Reshaping a minibinder against a bacterial putative deacylase

The binder covers a stretch of the target, a bacterial putative deacylase, made up of an exposed strand, a neighboring helix and the loops around them. Much of this surface is nonpolar, with charged and polar residues scattered through it.

Target sequence: MPRKPFTICGETIAPGSRATLSLPLPSQSSYTPLAMPIHVIHGRRDGPVVFISAAIHGDEINGIEIIRRVRHSKTLERLKGTLICVPIVNVYGFFNHTRYLPDGRDLNRSFPGSKNGSLASRVARIFAEEVVDRSTHGIDLHTGSNHRAN

Starting minibinder, 92 residues: GRRYRIVTEPSNFRSPNPKFRVFLVSLPAGLSPDLQFDLVLIMVLPLLAPRVARRYFRSVRRRHRRRLGSGFDLDFDFDDDGNFDFDVEFDD

Folding the sequences together gives this model.
């Protein structure tokens, strides 16, 4: 059977194809729209839908480069399933060089979010509906470490 | 020396899918960028490219043990259900 296309952000991605998408976010300015960048790799073969995300805290930026290297890795050239890369979840914090959203809230504590509420809650709802709810697995990268001995 | 453990634990994300599994991954700042990338990729590969996952894991262990010496240790388990646990010990 032919593999079904993958639909996300209002776009349909054919098997064996890649796409770069923009997930609209609430704007802080009427003249400067904001969007969460999303890269999708939809393989030719069936498999899980995996998201990988970084910068849910906007000042934790090392994961952005890690995701770039992952999505260009030759080891995934013939992947089974679908990879959704979200290098910058907290776009507001990223531009402001801060852990938090402009409302002072921690996006990581705002899930599953709501359509009505704080900026953090609305951003969490957008990410959850468009990325998390489509996924079977996720890997969320944080660059702060919990140091532990075995 | 220092010891690092990559923490894979339930995230704050929620999903109605009962088979949904999300790993929150804390990457210690003391790890080199190449090691950080390799650790992330060995988490992705069992899910999306299982045919290459074990070989890549062995390559990661070999490359970083050669670079970091006998104090480097990387354990990785991947069960039949697509779940995995791993720790990185780096004793320098």
């Amino acid at each position: 059977m032919p593999r079904k296309p993958f639909t996300i952000c209002g776009e349909t991605i054919a098997p064996g194809s890649r796409a770069t998408l923009s997930l609209p976010l609430p704007s802080q300015s009427s003249y400067t729209p904001l969007a969460m960048p999303i890269h999708v790799i939809h393989g030719r073969r069936d498999g899980p839908v995996v998201f990988i995300s970084a910068a849910i805290h906007g000042d934790e930026i090392n994961g952005i480069e890690i995701i770039r290297r992952v999505r260009h890795s030759k080891t995934l050239e013939r992947l089974k399933g679908t990879l959704i890369c979200v290098p910058i979840v907290n776009v507001y914090g990223f531009f402001n060089h801060t852990r938090y959203l402009p409302d002072g809230r921690d996006l990581n504590r705002s899930f599953p979010g709501s359509k009505n509420g704080s900026l953090a809650s609305r951003v969490a709802r957008i990410f959850a509906e468009e990325v998390v709810d489509r996924s079977t697995h996720g890997i969320d990268l944080h660059t702060g470490s919990n140091h532990r001995a075995n | 020396g220092r010891r690092y453990r990559i923490v894979t634990e339930p995230s704050n994300f929620r999903s109605p899918n009962p088979k949904f599994r999300v790993f929150l991954v804390s990457l210690p700042a003391g790890l080199s960028p190449d090691l950080q990338f390799d650790l992330v990729l060995i988490m992705v590969l069992p899910l999306l490219a299982p045919r290459v996952a074990r070989r890549y894991f062995r390559s990661v262990r070999r490359r970083h043990r050669r670079r970091l010496g006998s104090g480097f240790d990387l354990d990785f388990d991947f069960d039949d259900d697509g779940n995995f646990d791993f720790d990185v010990e780096f004793d320098d």

The binder's second strand pairs with the target's backbone from Thr136 to His142, while its first helix lies against target Ile66, Arg69, Val70 and Leu76. All structures and binding effects described here come from computer prediction, and none from a laboratory experiment. Each variant is made from the best design so far, called the parent, and compared with it.

The first variant combines R14E and L48Y. Binder Arg14 rests on target Pro112, and binder Leu48, at the end of the first helix, meets target Val50, Gly81 and Leu83 while bonding to the Lys80 backbone. In this variant, the predicted hold on the target is essentially unchanged, so the parent stays. Glu14 only grazes the target. Tyr48 spreads from target Pro48 to Thr82 and hydrogen-bonds to the Thr82 backbone, but gives up Leu83 and the Lys80 bond, so gains and losses may cancel.

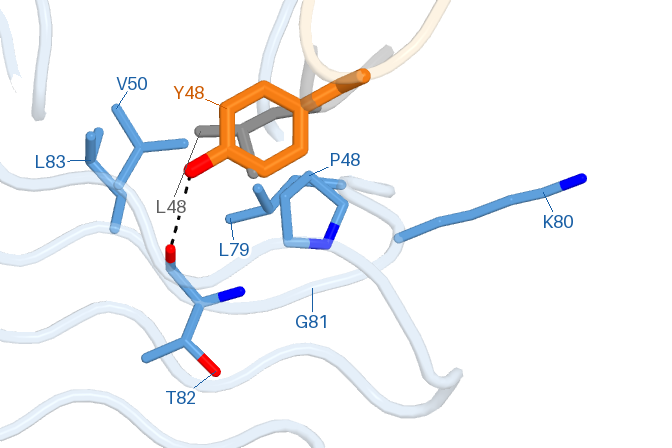
L48Y near target Val50, Lys80, Thr82 and Leu83, with the old side chain gray, the new one orange and target residues blue. In every panel, a dashed line is a polar contact in that particular model; the text counts only contacts that most of the models share.

Next come R21M and M43Q. Binder Arg21 makes backbone hydrogen bonds with target Thr136 and Gly138, and binder Met43 brushes target Ile139. The computed binding verdict is neutral, and neither is kept. Met21 makes the same bonds and Gln43 the same faint contact. Strand pairing uses main-chain atoms, which probably explains the tolerance at position 21.

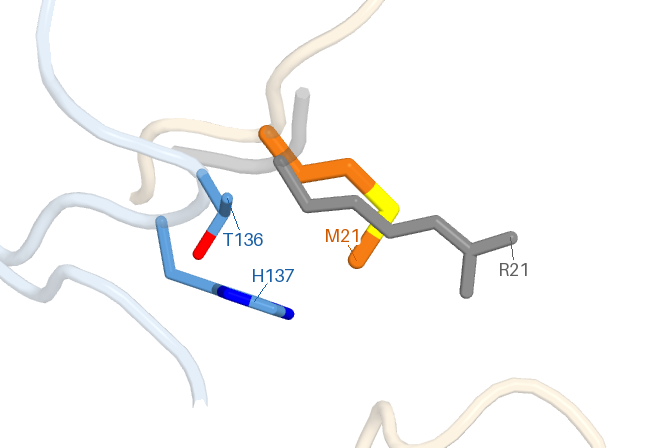
R21M beside target Thr136 and His137.

R2K is paired with L48V. Binder Arg2 has no lasting contact with the target, while Leu48 sits against target Val50, Gly81 and Leu83. The pair leaves predicted affinity about as it is, and the parent stands. Lys2 remains out of contact. The shorter Val48 keeps target Val50 and the Lys80 backbone bond and picks up Leu79, though binder Val44 and Leu45 lose target Leu76. Position 48 seems to accept nonpolar side chains of several sizes.

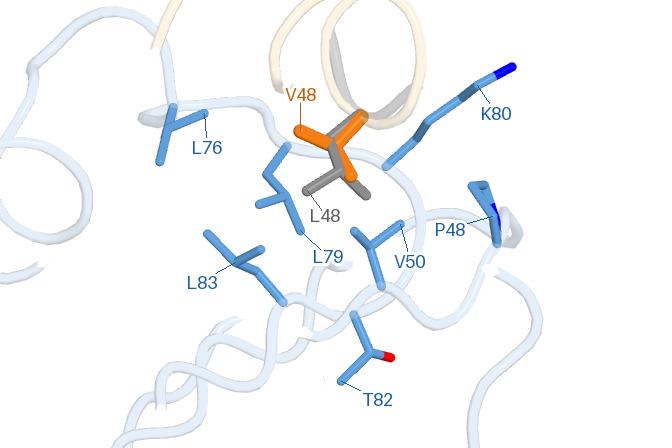
L48V among target Val50, Leu76, Leu79 and Leu83.

Another variant carries S15F and E89Y. Binder Ser15, in a loop, skims target Val132 and Asp133, and Glu89 makes no stable contact. Relative to the parent, the modelled association hardly shifts, so both are dropped. Phe15 settles on target Val132, but binder Phe13 loses target Asp140, and Tyr89 contributes no contact. An extra ring here apparently adds little.

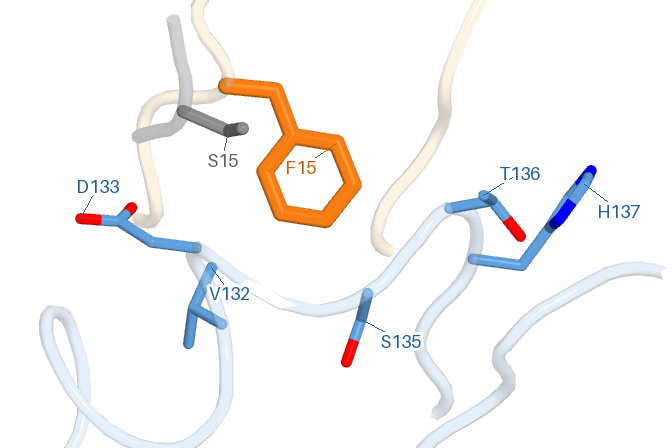
S15F near target Val132 and Asp133.

R14P and L24A replace the binder arginine on target Pro112 and a strand leucine that leans on target His142. The binder's computed hold is about the same, and the parent is retained. Pro14 touches target Phe111, Pro112 and Ala128, while Ala24 scarcely reaches His142. Either the changes offset each other or the leucine's contact is worth little.

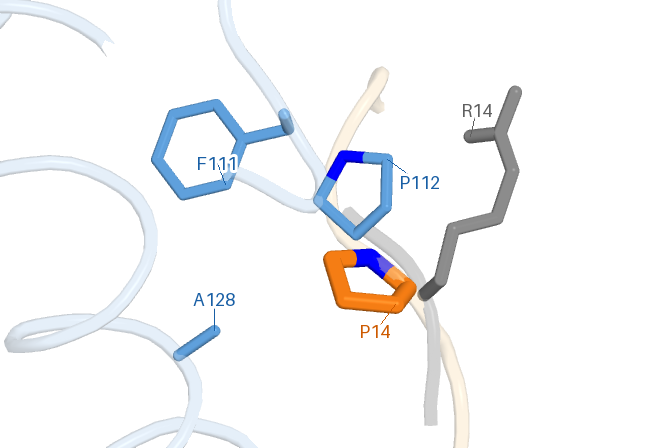
R14P with target Phe111, Pro112 and Ala128.

R2K returns alongside F13Y. Binder Arg2 has no steady partner, whereas Phe13 nestles among target Phe51, Phe111, Phe127, Val132 and Asp140. The predicted verdict is neutral, and neither is adopted. Tyr13 keeps those neighbors and adds a hydrogen bond to Asp140. A hydroxyl must shed water to enter such a pocket, a cost that may use up what the bond earns.

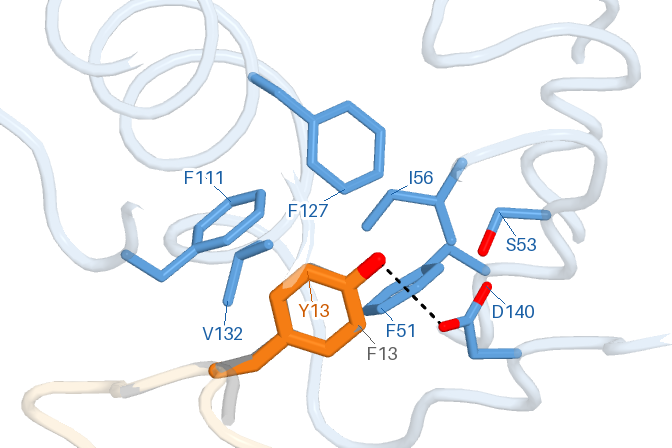
F13Y among target Phe51, Phe111, Phe127, Val132 and Asp140.

With K19H and F23Y, the replaced binder residues are a lysine that glances off target Thr136 and a phenylalanine whose backbone pairs with target Gly138 and Asp140. Expected affinity stays where it is, as does the parent. His19 and Tyr23 reproduce the old contacts, probably because neither position relies on its side chain to hold the target.

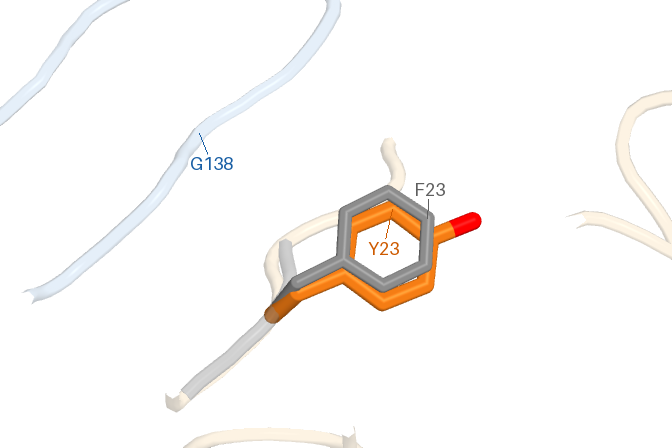
F23Y beside target Gly138.

L41R and P50V are tried together. Binder Leu41, in the first helix, lightly touches target Val70, Ser73, Thr75 and Leu76, and Pro50 has no consistent contact. Compared with the parent, they weaken the predicted association and are discarded. Arg41 hydrogen-bonds to target Ser73 and Thr75, and Val50 reaches target Leu79, but binder Val44 and Leu45 both lose Leu76. New polar bonds may be poor payment for disturbed nonpolar packing, though either replacement could be responsible.

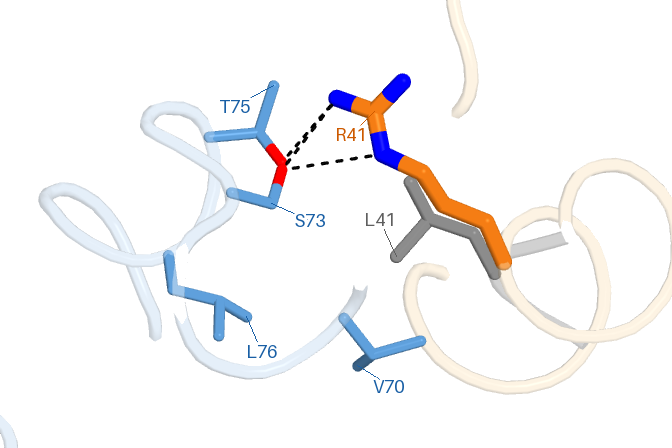
L41R near target Val70, Ser73, Thr75 and Leu76.

A29P and Q36S alter residues with only marginal contacts, binder Ala29 with target Ser145 and binder Gln36 with target Asn62 and Ile66. The modelled hold is much as before, so the parent remains. Pro29 falls out of contact and Ser36 meets Ile66, a trade that appears too small to matter.

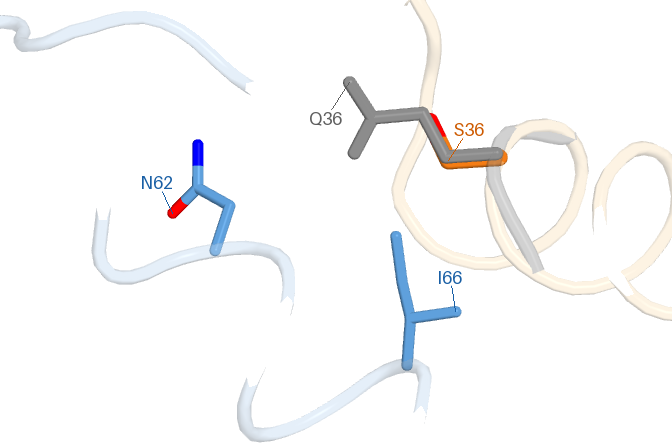
Q36S near target Asn62 and Ile66.

F37W and P50W introduce two tryptophans. Binder Phe37 lies across target Arg69 and Val70, while Pro50 has no regular partner. The computed verdict is strongly unfavorable, and the variant is rejected. The binder can no longer be placed reliably on the target, so there are no new contacts to interpret. A larger ring might crowd the target helix, or losing the proline might disturb the start of the binder's second helix.

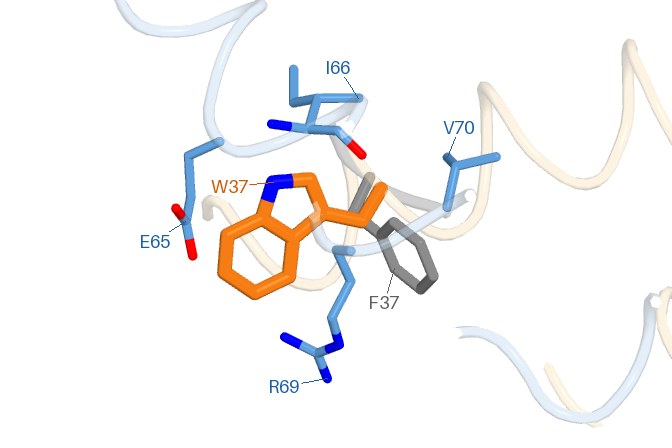
The F37W site with target Glu65, Ile66, Arg69 and Val70.

L24S comes with A49M. Binder Leu24 leans on target His142, and Ala49, just past the first helix, barely reaches target Thr75 and Leu76. The pair improves predicted affinity, and this variant becomes the parent. Ser24 has little contact, but Met49 extends over target Leu76, Arg78 and Leu79, and binder Leu48 also gains Leu76. A long, flexible, nonpolar side chain plausibly suits this leucine-rich patch, although the two replacements are not tested apart.

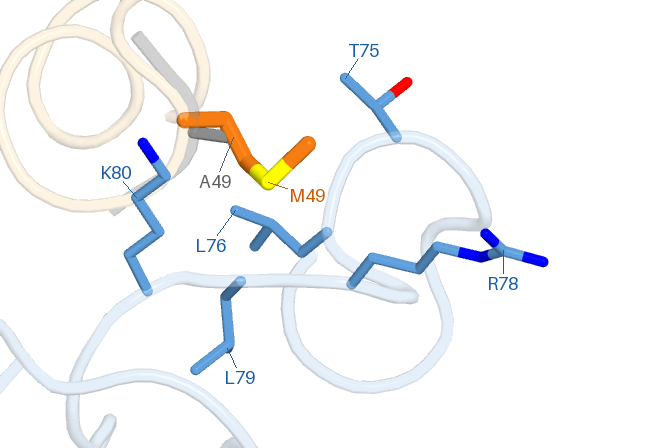
A49M near target Leu76, Arg78 and Leu79.

On this parent, S26T and D73S change a binder serine that grazes target His142 and an aspartate with no sustained target contact. The modelled association is strengthened, and both are carried forward. Thr26 rests on His142, and binder Leu27 gains a backbone bond with target Gly144. Threonine favors strand geometry and may steady the pairing. Ser73 makes no contact, so any share it has in the gain is unexplained.

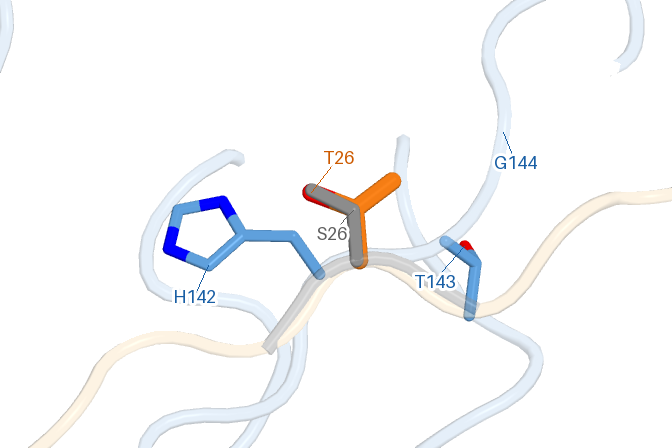
S26T beside target His142, Thr143 and Gly144.

Q36N and L41S shorten two side chains of the binder's first helix. Gln36 skims target Asn62 and Ile66, and Leu41 now sits firmly against target Thr75 and Leu76. The predicted hold is much weaker, so the parent is kept. Asn36 contacts Ile66, but Ser41 only brushes target Val70. Lost nonpolar cover over Leu76 is a likely cause, and both new residues also favor a helix less than the old ones.

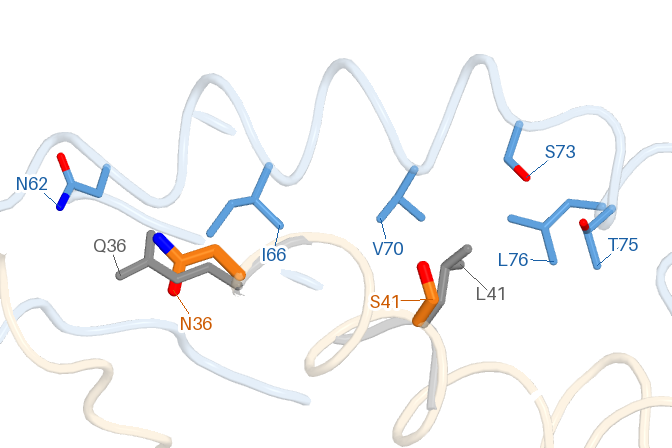
L41S and Q36N with target Asn62, Ile66, Val70, Thr75 and Leu76.

V22A is combined with P33L. Binder Val22 touches target Phe51, His137 and Gly138, while Pro33 makes slight contact with target Arg69. The computed verdict is favorable, making this the new parent. Ala22 keeps only Gly138, but Leu33 lies along target Asn62, Glu65, Ile66 and Arg69, and binder Pro16 gains target Asp133. Leucine can cover both Ile66 and the carbon stems of its polar neighbors, which may account for the gain, though the smaller Ala22 could also ease the fit.

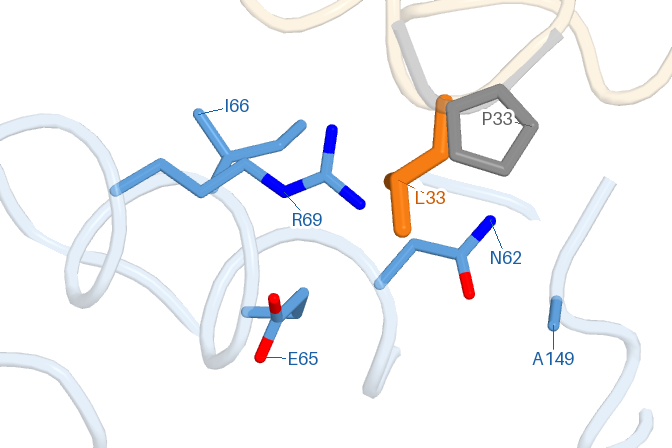
P33L along target Asn62, Glu65, Ile66 and Arg69.

R14P reappears, now with A29Q. Binder Arg14 rests on target Pro112, and Ala29 has no dependable contact. Expected affinity is left about the same, and the parent is not replaced. Pro14 again meets target Phe111, Pro112 and Ala128, and Gln29 hydrogen-bonds to the target's Gly144 backbone, while binder Pro16 loses Asp133. Added contacts in these loops seem to bring little net benefit.

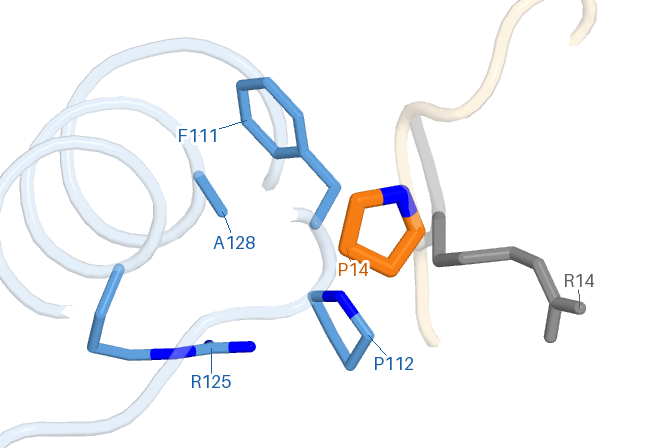
R14P near target Phe111, Pro112, Arg125 and Ala128.

L27T and L41Y each replace a binder leucine. Leu27 bonds to the backbone of target His142 and touches Thr143, and Leu41 contacts target Leu76. Against the parent, the predicted association is weakened, and neither is retained. Thr27 adds a backbone bond with target Gly144, and Tyr41 reaches target Val70, Ser73 and Leu76, hydrogen-bonding to Ser73. However, binder Val25 loses target Leu141 and binder Val44 loses target Ile52. The bulkier ring may shift the helix off its seat, though Thr27 could share the blame.

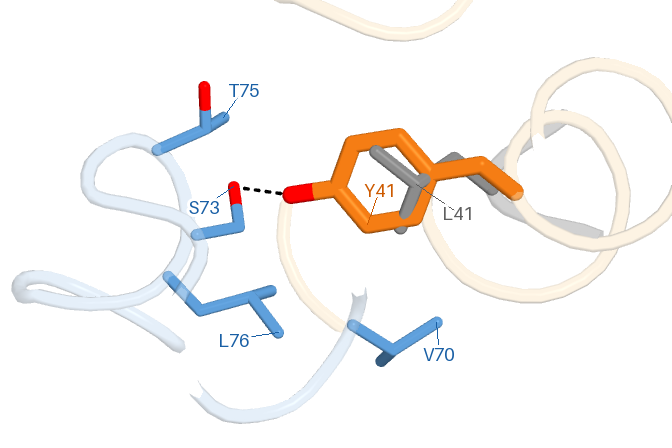
L41Y near target Val70, Ser73, Thr75 and Leu76.

The best design overall carries V22A, L24S, S26T, P33L, A49M and D73S. It is predicted to bind far better than the starting design, and its interface is modelled with confidence.

Final sequence: GRRYRIVTEPSNFRSPNPKFRAFSVTLPAGLSLDLQFDLVLIMVLPLLMPRVARRYFRSVRRRHRRRLGSGFSLDFDFDDDGNFDFDVEFDD

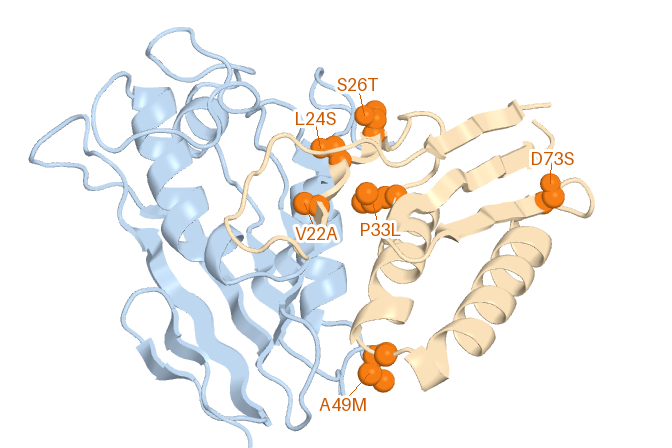
The final complex, with the target pale blue, the binder pale orange and side chains that differ from the start shown as orange spheres.

For this target, the predictions favor a paired strand flanked by nonpolar packing. Binder positions 21, 23, 25 and 27 supply backbone bonds along target Thr136 to His142, with some side-chain freedom at 21 and 23. Small residues at 22 and 24 and threonine at 26 belong to improved variants. An aromatic ring at 13, phenylalanine or tyrosine, fills the pocket by target Phe51, Phe111 and Phe127, with binder Phe20 close by.

Along the target helix, the favored design has leucine at 33, aspartate at 34 in a salt bridge with target Arg69, and phenylalanine at 37. Nonpolar side chains at 40, 41, 44, 45, 47 and 48, followed by methionine at 49, cover the surface from target Ile66 to Leu76, Leu79 and Val50.

The predictions argue for keeping leucine at 41, since variants with arginine, serine or tyrosine there all fare worse, and against tryptophans at 37 and 50 together. Because every replacement comes with a partner, these preferences are inferences. Added hydrogen bonds alone are a poor guide to predicted gain, especially when nonpolar packing is lost in exchange.